Tuning a minibinder against a Benedictvirus helix-turn-helix protein

The starting design was a helical minibinder of 90 residues, and its target was a helix-turn-helix DNA binding domain protein, possibly a single domain of it, from an unclassified Benedictvirus.

Target sequence: MDTSSTERTDRVVINLVVELDLEEYARGFGLVGARSARDDLKKIVLYTVQNELQRMGLQRCTIYRR

Starting design: SAFIDKLKEIIEKQKELLEELKKGELDENKVLMTFILYYAMASHPDKRVKELSPEQQAEFNRLFVEFNRLHDEISELAYKLMRERAAAAQ

In silico complex, binder last:
């Protein structure tokens, strides 16, 4: 939801690649199989960026997965 | 437990990264990957912790305090280094 309609904003598209063992990820975090790990990892990466942007003080920044 | 073992593994990665940052060495990909692992662990603790023995829960809680402290130290130093390099590079 856009709550700042009067402010200038720019859109930056970022492409990320995460390389890791999905089965090991699943075992380490109590997930069932590589597919579940893949879906979880995508959510965690988004959550990571959201939280770190807030920590930096960029609270009016919106981030989402395309 | 595999859960506590994973937490210990992440803590070791955090300690290694923190030592690199203290030397002024900034590996941005390692920082990002370490943060991803931090949030992955922080997002999954509740169900597995409740099934641990009291001894294992105490160990987990102690490690989790260190885990969070290390994240704060890494974050502060990494962002400081990033700002310094951005100012120098223009």
């Amino acid at each position: 939801m856009d709550t700042s309609s009067t402010e200038r904003t720019d859109r930056v598209v970022i492409n990320l690649v995460v390389e890791l063992d999905l089965e090991e990820y699943a075992r380490g975090f109590g997930l069932v199989g590589a597919r579940s790990a893949r879906d979880d990892l995508k959510k965690i990466v988004l959550y990571t960026v959201q939280n770190e942007l807030q920590r930096m003080g960029l609270q009016r920044c919106t981030i989402y997965r395309r | 437990s595999a859960f506590i073992d994973k937490l210990k593994e992440i803590i070791e990665k955090q300690k290694e990264l923190l030592e690199e940052l203290k030397k002024g060495e900034l590996d941005e990909n390692k920082v990002l990957m370490t943060f991803i692992l931090y949030y992955a662990m922080a997002s999954h603790p509740d169900k597995r912790v409740k099934e641990l023995s009291p001894e294992q829960q105490a160990e987990f809680n102690r490690l989790f305090v260190e885990f969070n402290r290390l994240h704060d130290e890494i974050s502060e130093l990494a962002y400081k280094l990033m700002r310094e390099r951005a100012a120098a590079a223009q």

All structures and binding outcomes here were computed, and none was measured experimentally.

The binder's second helix ran through the middle of the interface. Its Ile36 lay against target Val45 and Thr48, Ala40 against target Tyr25, Phe29 and Ile44, and Tyr39 along target Tyr47, Thr48, Asn51 and Glu52. The first helix also covered target Phe29, while the third met target Glu52, Arg55 and Met56. Below, residues belong to the binder unless labelled as the target's.

1. Benchmarked against the starting parent sequence, the design changing methionine 33 to isoleucine and isoleucine 36 to glutamine ranked far lower for predicted binding. Met33 had rested on target Val18, and Ile36 on target Val45 and Thr48. The mutant could not be placed reliably, so its contacts were unknown. A polar amide may have suited this greasy patch poorly, but either mutation could have been responsible.

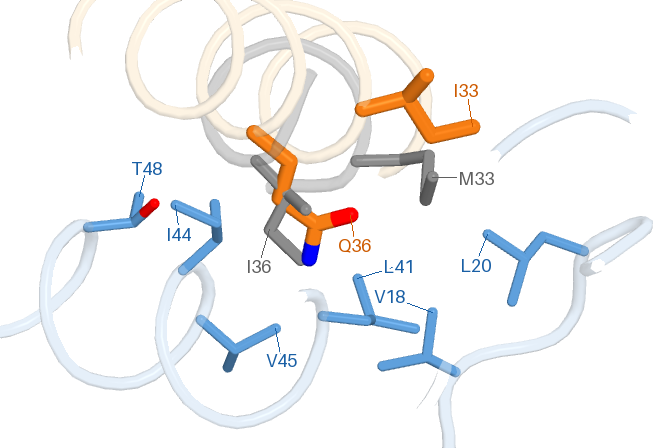
Isoleucine 36 to glutamine and methionine 33 to isoleucine, with old side chains gray, new ones orange, and target residues including Val18, Val45 and Thr48 blue. In every panel, a dashed line is a polar contact in that particular model; a bond that most other predictions lack is treated as absent in the text.

2. Should histidine 44 to alanine and arginine 48 to lysine be adopted, the prediction was that the target would be held about as tightly. Ala44 gave up the histidine's contact with target Phe29 and hydrogen bond to target Asp40, suggesting that these were dispensable. Lys48 touched target Gly30 as arginine had. The parent sequence stayed.

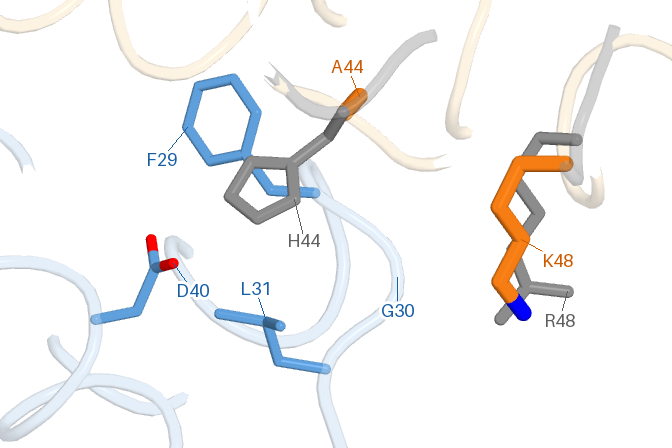
Arginine 48 to lysine and histidine 44 to alanine, near target Phe29, Gly30 and Asp40.

3. With tyrosine 39 to histidine, alanine 40 to isoleucine and histidine 71 to glutamate applied, predicted binding was greatly reduced. No trustworthy arrangement emerged. Tyr39 and His71 had both hydrogen-bonded to target Glu52, which a new glutamate might repel, and isoleucine might have crowded the space beside target Tyr25 and Phe29. These possibilities could not be separated.

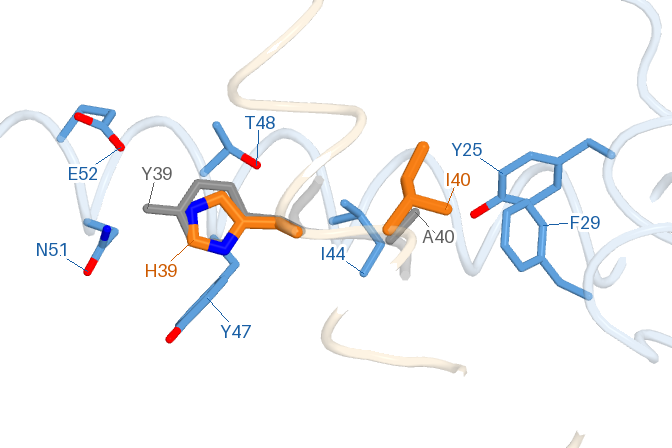
Tyrosine 39 to histidine and alanine 40 to isoleucine, with target Tyr25, Phe29, Tyr47 and Glu52.

4. Compared with the parent sequence, the design changing methionine 33 to arginine and tyrosine 39 to serine ranked far lower for computed binding. Its position on the target was uncertain. Serine was probably too short to replace the ring spanning target Tyr47 to Glu52, while arginine brought a charge where methionine had met target Val18.

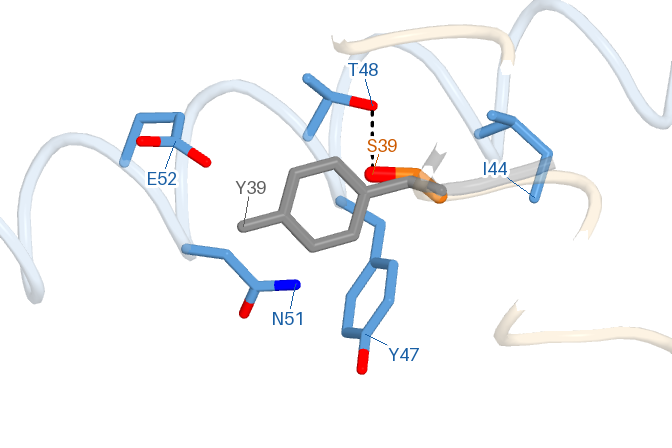
Tyrosine 39 to serine, beside target Tyr47, Thr48, Asn51 and Glu52.

5. Were methionine 41 to isoleucine and glutamate 76 to aspartate adopted, the target was expected to be held more weakly. Ile41 still touched target Phe29, and Asp76 formed a new salt bridge with target Arg55. Arg48 and Ser75 gained hydrogen bonds, but Ile10 lost target Phe29. That lost packing may have outweighed the polar gains, though the contacts gave no clear explanation.

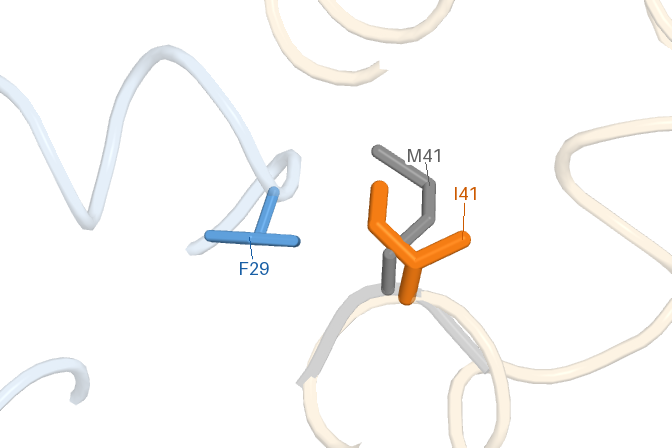
Methionine 41 to isoleucine, next to target Phe29.

6. With phenylalanine 35 to methionine and tyrosine 79 to isoleucine in place, modelled binding was roughly maintained. Met35 lay against target Glu52 as the ring had. Ile79 kept target Arg55 and Met56 but lost the tyrosine's packing and hydrogen bond with target Glu52, apparently a tolerable loss in this pairing. Neither mutation was carried into the next design.

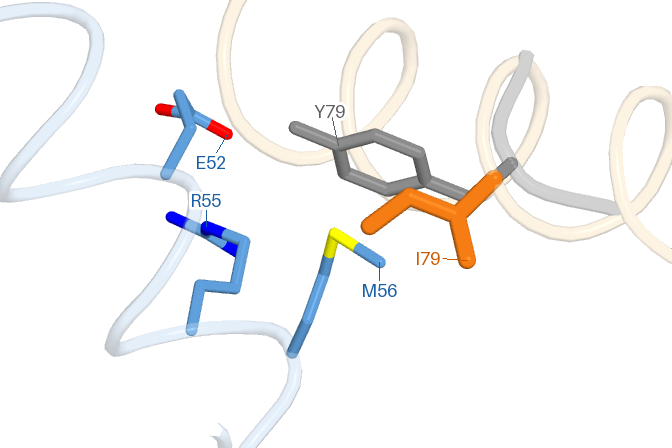
Tyrosine 79 to isoleucine, with target Glu52, Arg55 and Met56.

7. Set against the parent sequence, the design changing phenylalanine 35 to tyrosine and serine 43 to leucine ranked far lower for predicted binding. Tyr35 still met target Glu52, and Leu43 pressed on target Ile44 and Tyr47, which serine had only grazed. However, His71 lost its hydrogen bond to target Glu52, and Asp72 and Ser75 lost their interactions with target Arg55. The added bulk may have shifted the third helix away.

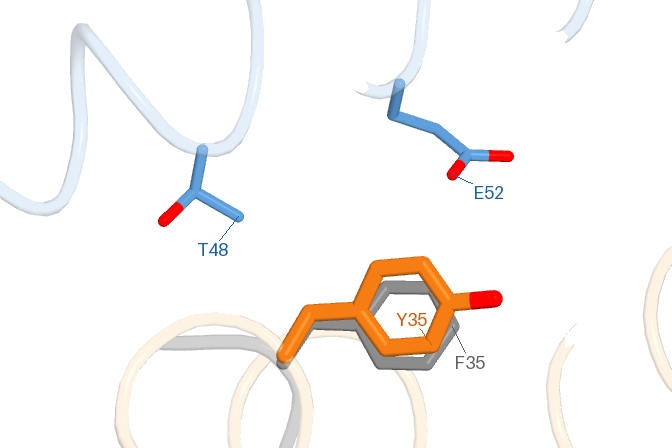
Phenylalanine 35 to tyrosine, near target Thr48 and Glu52.

8. Should methionine 33 to lysine, aspartate 72 to asparagine and serine 75 to valine be adopted, the computed hold on the target would be much weaker. Lys33 left target Val18, and neutral Asn72 lost the salt bridge to target Arg55, although Val75 still touched that arginine. Tyr39 packing and His71 hydrogen bonding at target Glu52 also disappeared. Both hydrophobic and polar losses plausibly contributed.

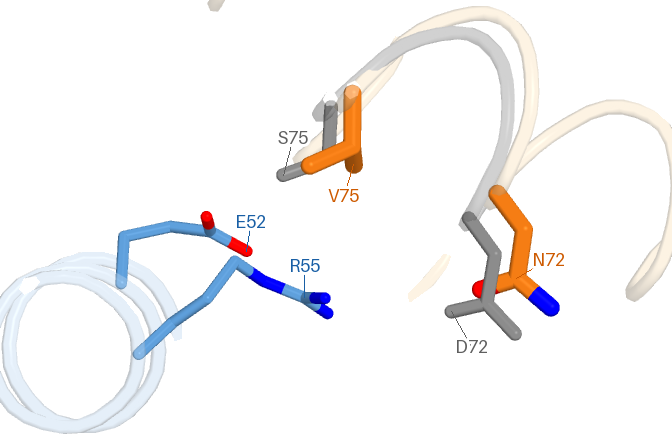
Serine 75 to valine and aspartate 72 to asparagine, beside target Glu52 and Arg55.

9. With isoleucine 10 to leucine, leucine 32 to phenylalanine and serine 75 to alanine applied, predicted binding was enhanced, and this became the parent sequence. Leu32 had only brushed target Leu16, whereas Phe32 settled against target Leu16 and Val49. Leu10 and Ala75 kept target Phe29 and Arg55 respectively. Elsewhere, Leu37 gained target Tyr25 and His44 lost target Phe29. Fuller hydrophobic coverage by the ring was a plausible cause, but no design isolated it.

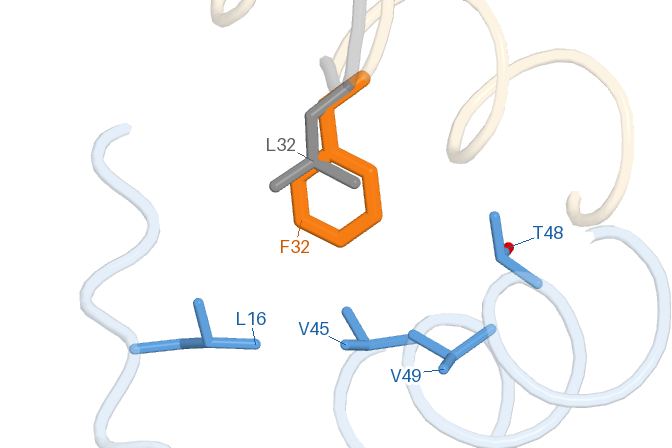
Leucine 32 to phenylalanine, with target Leu16, Val45, Thr48 and Val49.

10. Benchmarked against that parent sequence, the design changing phenylalanine 35 to methionine and proline 45 to lysine ranked higher for predicted binding, and both mutations were carried forward. Met35 kept target Glu52, and neither residue at position 45 made lasting target contact. Ile36 picked up target Thr48, and His44 regained target Phe29. Removing a proline may have relaxed the second helix, although the methionine could also have contributed.

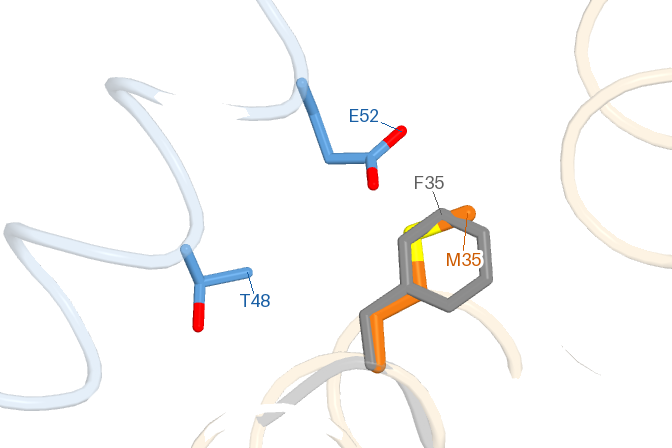
Phenylalanine 35 to methionine, beside target Thr48 and Glu52.

11. Were serine 43 to alanine, glutamine 57 to arginine and glutamate 73 to glutamine adopted, the target was predicted to be held about equally tightly. Ala43 skimmed target Ile44 like the serine, and the other positions made no persistent contact before or after, which probably explained the indifference. The parent sequence was retained.

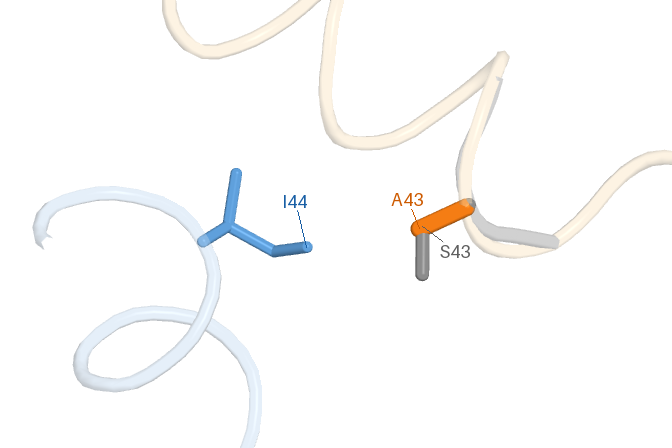
Serine 43 to alanine, near target Ile44.

12. With phenylalanine 3 to isoleucine, methionine 35 to isoleucine and isoleucine 36 to asparagine introduced, computed binding fell sharply. Ile3 stayed marginal at target Gly28, and Ile35 kept target Glu52. Asn36 hydrogen-bonded to target Thr48 and the backbone of target Val45, but no longer packed against the threonine. Phe32 moved onto target Val45, abandoning target Leu16, Thr48 and Val49. The new hydrogen bonds seemed a poor exchange for that packing.

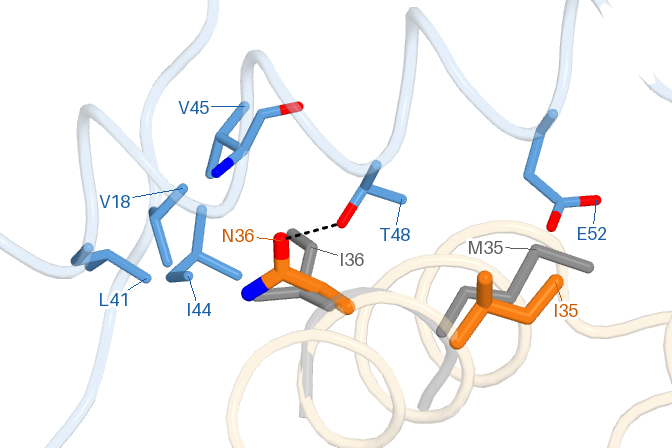
Isoleucine 36 to asparagine and methionine 35 to isoleucine, with target Val45, Thr48 and Glu52.

13. Relative to the parent sequence, the design changing lysine 6 to arginine and alanine 40 to methionine ranked far lower for modelled binding. Lys6 had rested on target Gly28 and Phe29, which Arg6 scarcely reached. Met40 touched target Tyr25, Phe29 and Ile44 as alanine had, while Leu37 lost target Tyr25. The longer side chain may have wedged the surfaces apart, though the arginine could have shared the blame.

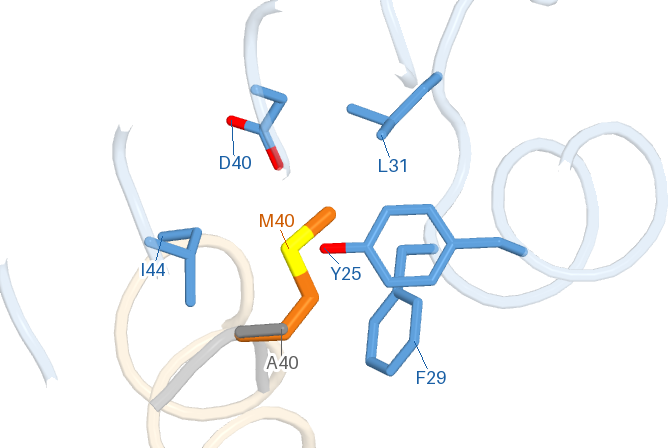
Alanine 40 to methionine, among target Tyr25, Phe29 and Ile44.

14. Should alanine 40 to glutamine and histidine 71 to asparagine be adopted, the expected grip on the target would be weaker. Gln40 kept the alanine's neighbours and hydrogen-bonded to the backbone of target Tyr25, but Asn71 lost hydrogen bonds to target Glu52 and Arg55. The first helix's contacts shifted: Phe3 replaced Leu10 on target Phe29, Lys6 left target Gly28, and Lys6 and Lys13 engaged target Glu24. Phe32 also lost target Leu16. Crowding at position 40 and shorter reach at 71 were both plausible causes.

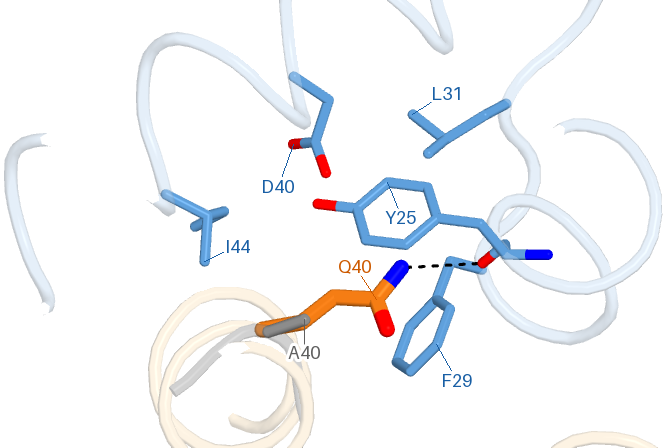
Alanine 40 to glutamine, among target Tyr25, Phe29 and Ile44.

15. With asparagine 29 to aspartate and serine 43 to alanine applied, predicted binding was essentially maintained. Position 29 had no stable target partner either way, and Ala43 remained at the fringe of target Ile44. Met33 lost target Val18 without evident cost, and the parent sequence stood.

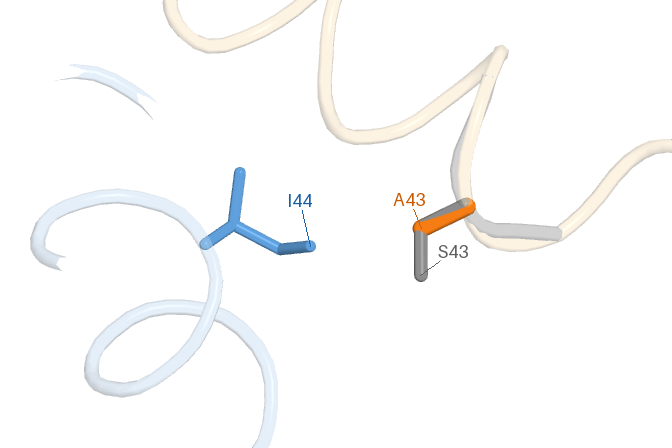
Serine 43 to alanine, beside target Ile44.

16. Benchmarked against the parent sequence, the design changing methionine 35 to phenylalanine and arginine 48 to lysine ranked about equally for predicted binding and was not kept. Phe35 still met target Glu52, and Lys48 retained target Gly30 while losing the hydrogen bond to the backbone of target Phe29. Met33 lost target Val18, and Ile36 lost target Thr48. The tolerated reversal hinted that replacing Pro45 had mattered more than Met35 in design 10.

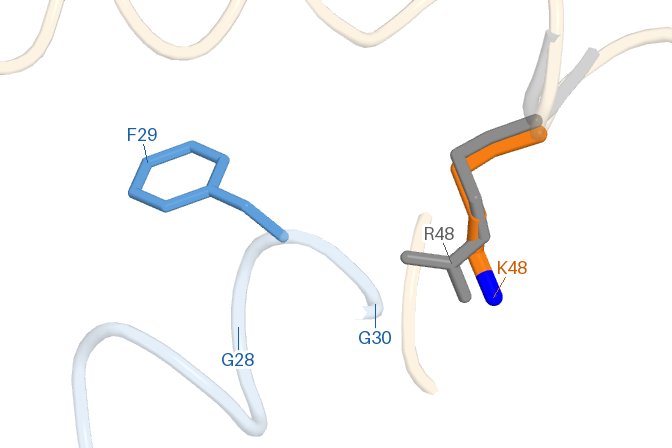
Arginine 48 to lysine, near target Gly28, Phe29 and Gly30.

Design 10 was the best overall, with a confidently modelled interface and better predicted binding than the start. It carried Leu10, Phe32 and Ala75 from design 9, plus Met35 and Lys45.

Final design: SAFIDKLKELIEKQKELLEELKKGELDENKVFMTMILYYAMASHKDKRVKELSPEQQAEFNRLFVEFNRLHDEIAELAYKLMRERAAAAQ

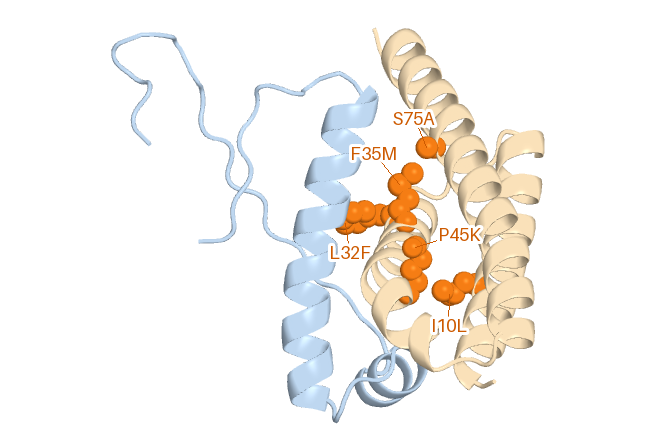
The whole final complex, with the target pale blue, the binder pale orange and side chains that differ from the start as orange spheres.

For this target, the predictions favored a largely hydrophobic second helix: Phe32 and Met33 over target Leu16, Val18 and Val49, Ile36 on target Val45 and Thr48, and aromatic Tyr39 reaching target Glu52. They favored a small residue at position 40, with Leu10, Leu37 and Met41 around target Phe29, and polar His71 and acidic Asp72 facing target Glu52 and Arg55. Position 35 accepted methionine or phenylalanine, 43 serine or alanine, and 44, 48 and 79 tolerated the replacements tried. Because mutations always came in groups, individual preferences remained inferences, but the predictions argued against charge at 33, amides at 36, smaller residues at 39, bulk at 40 or 43, and trading hydrophobic packing for extra hydrogen bonds.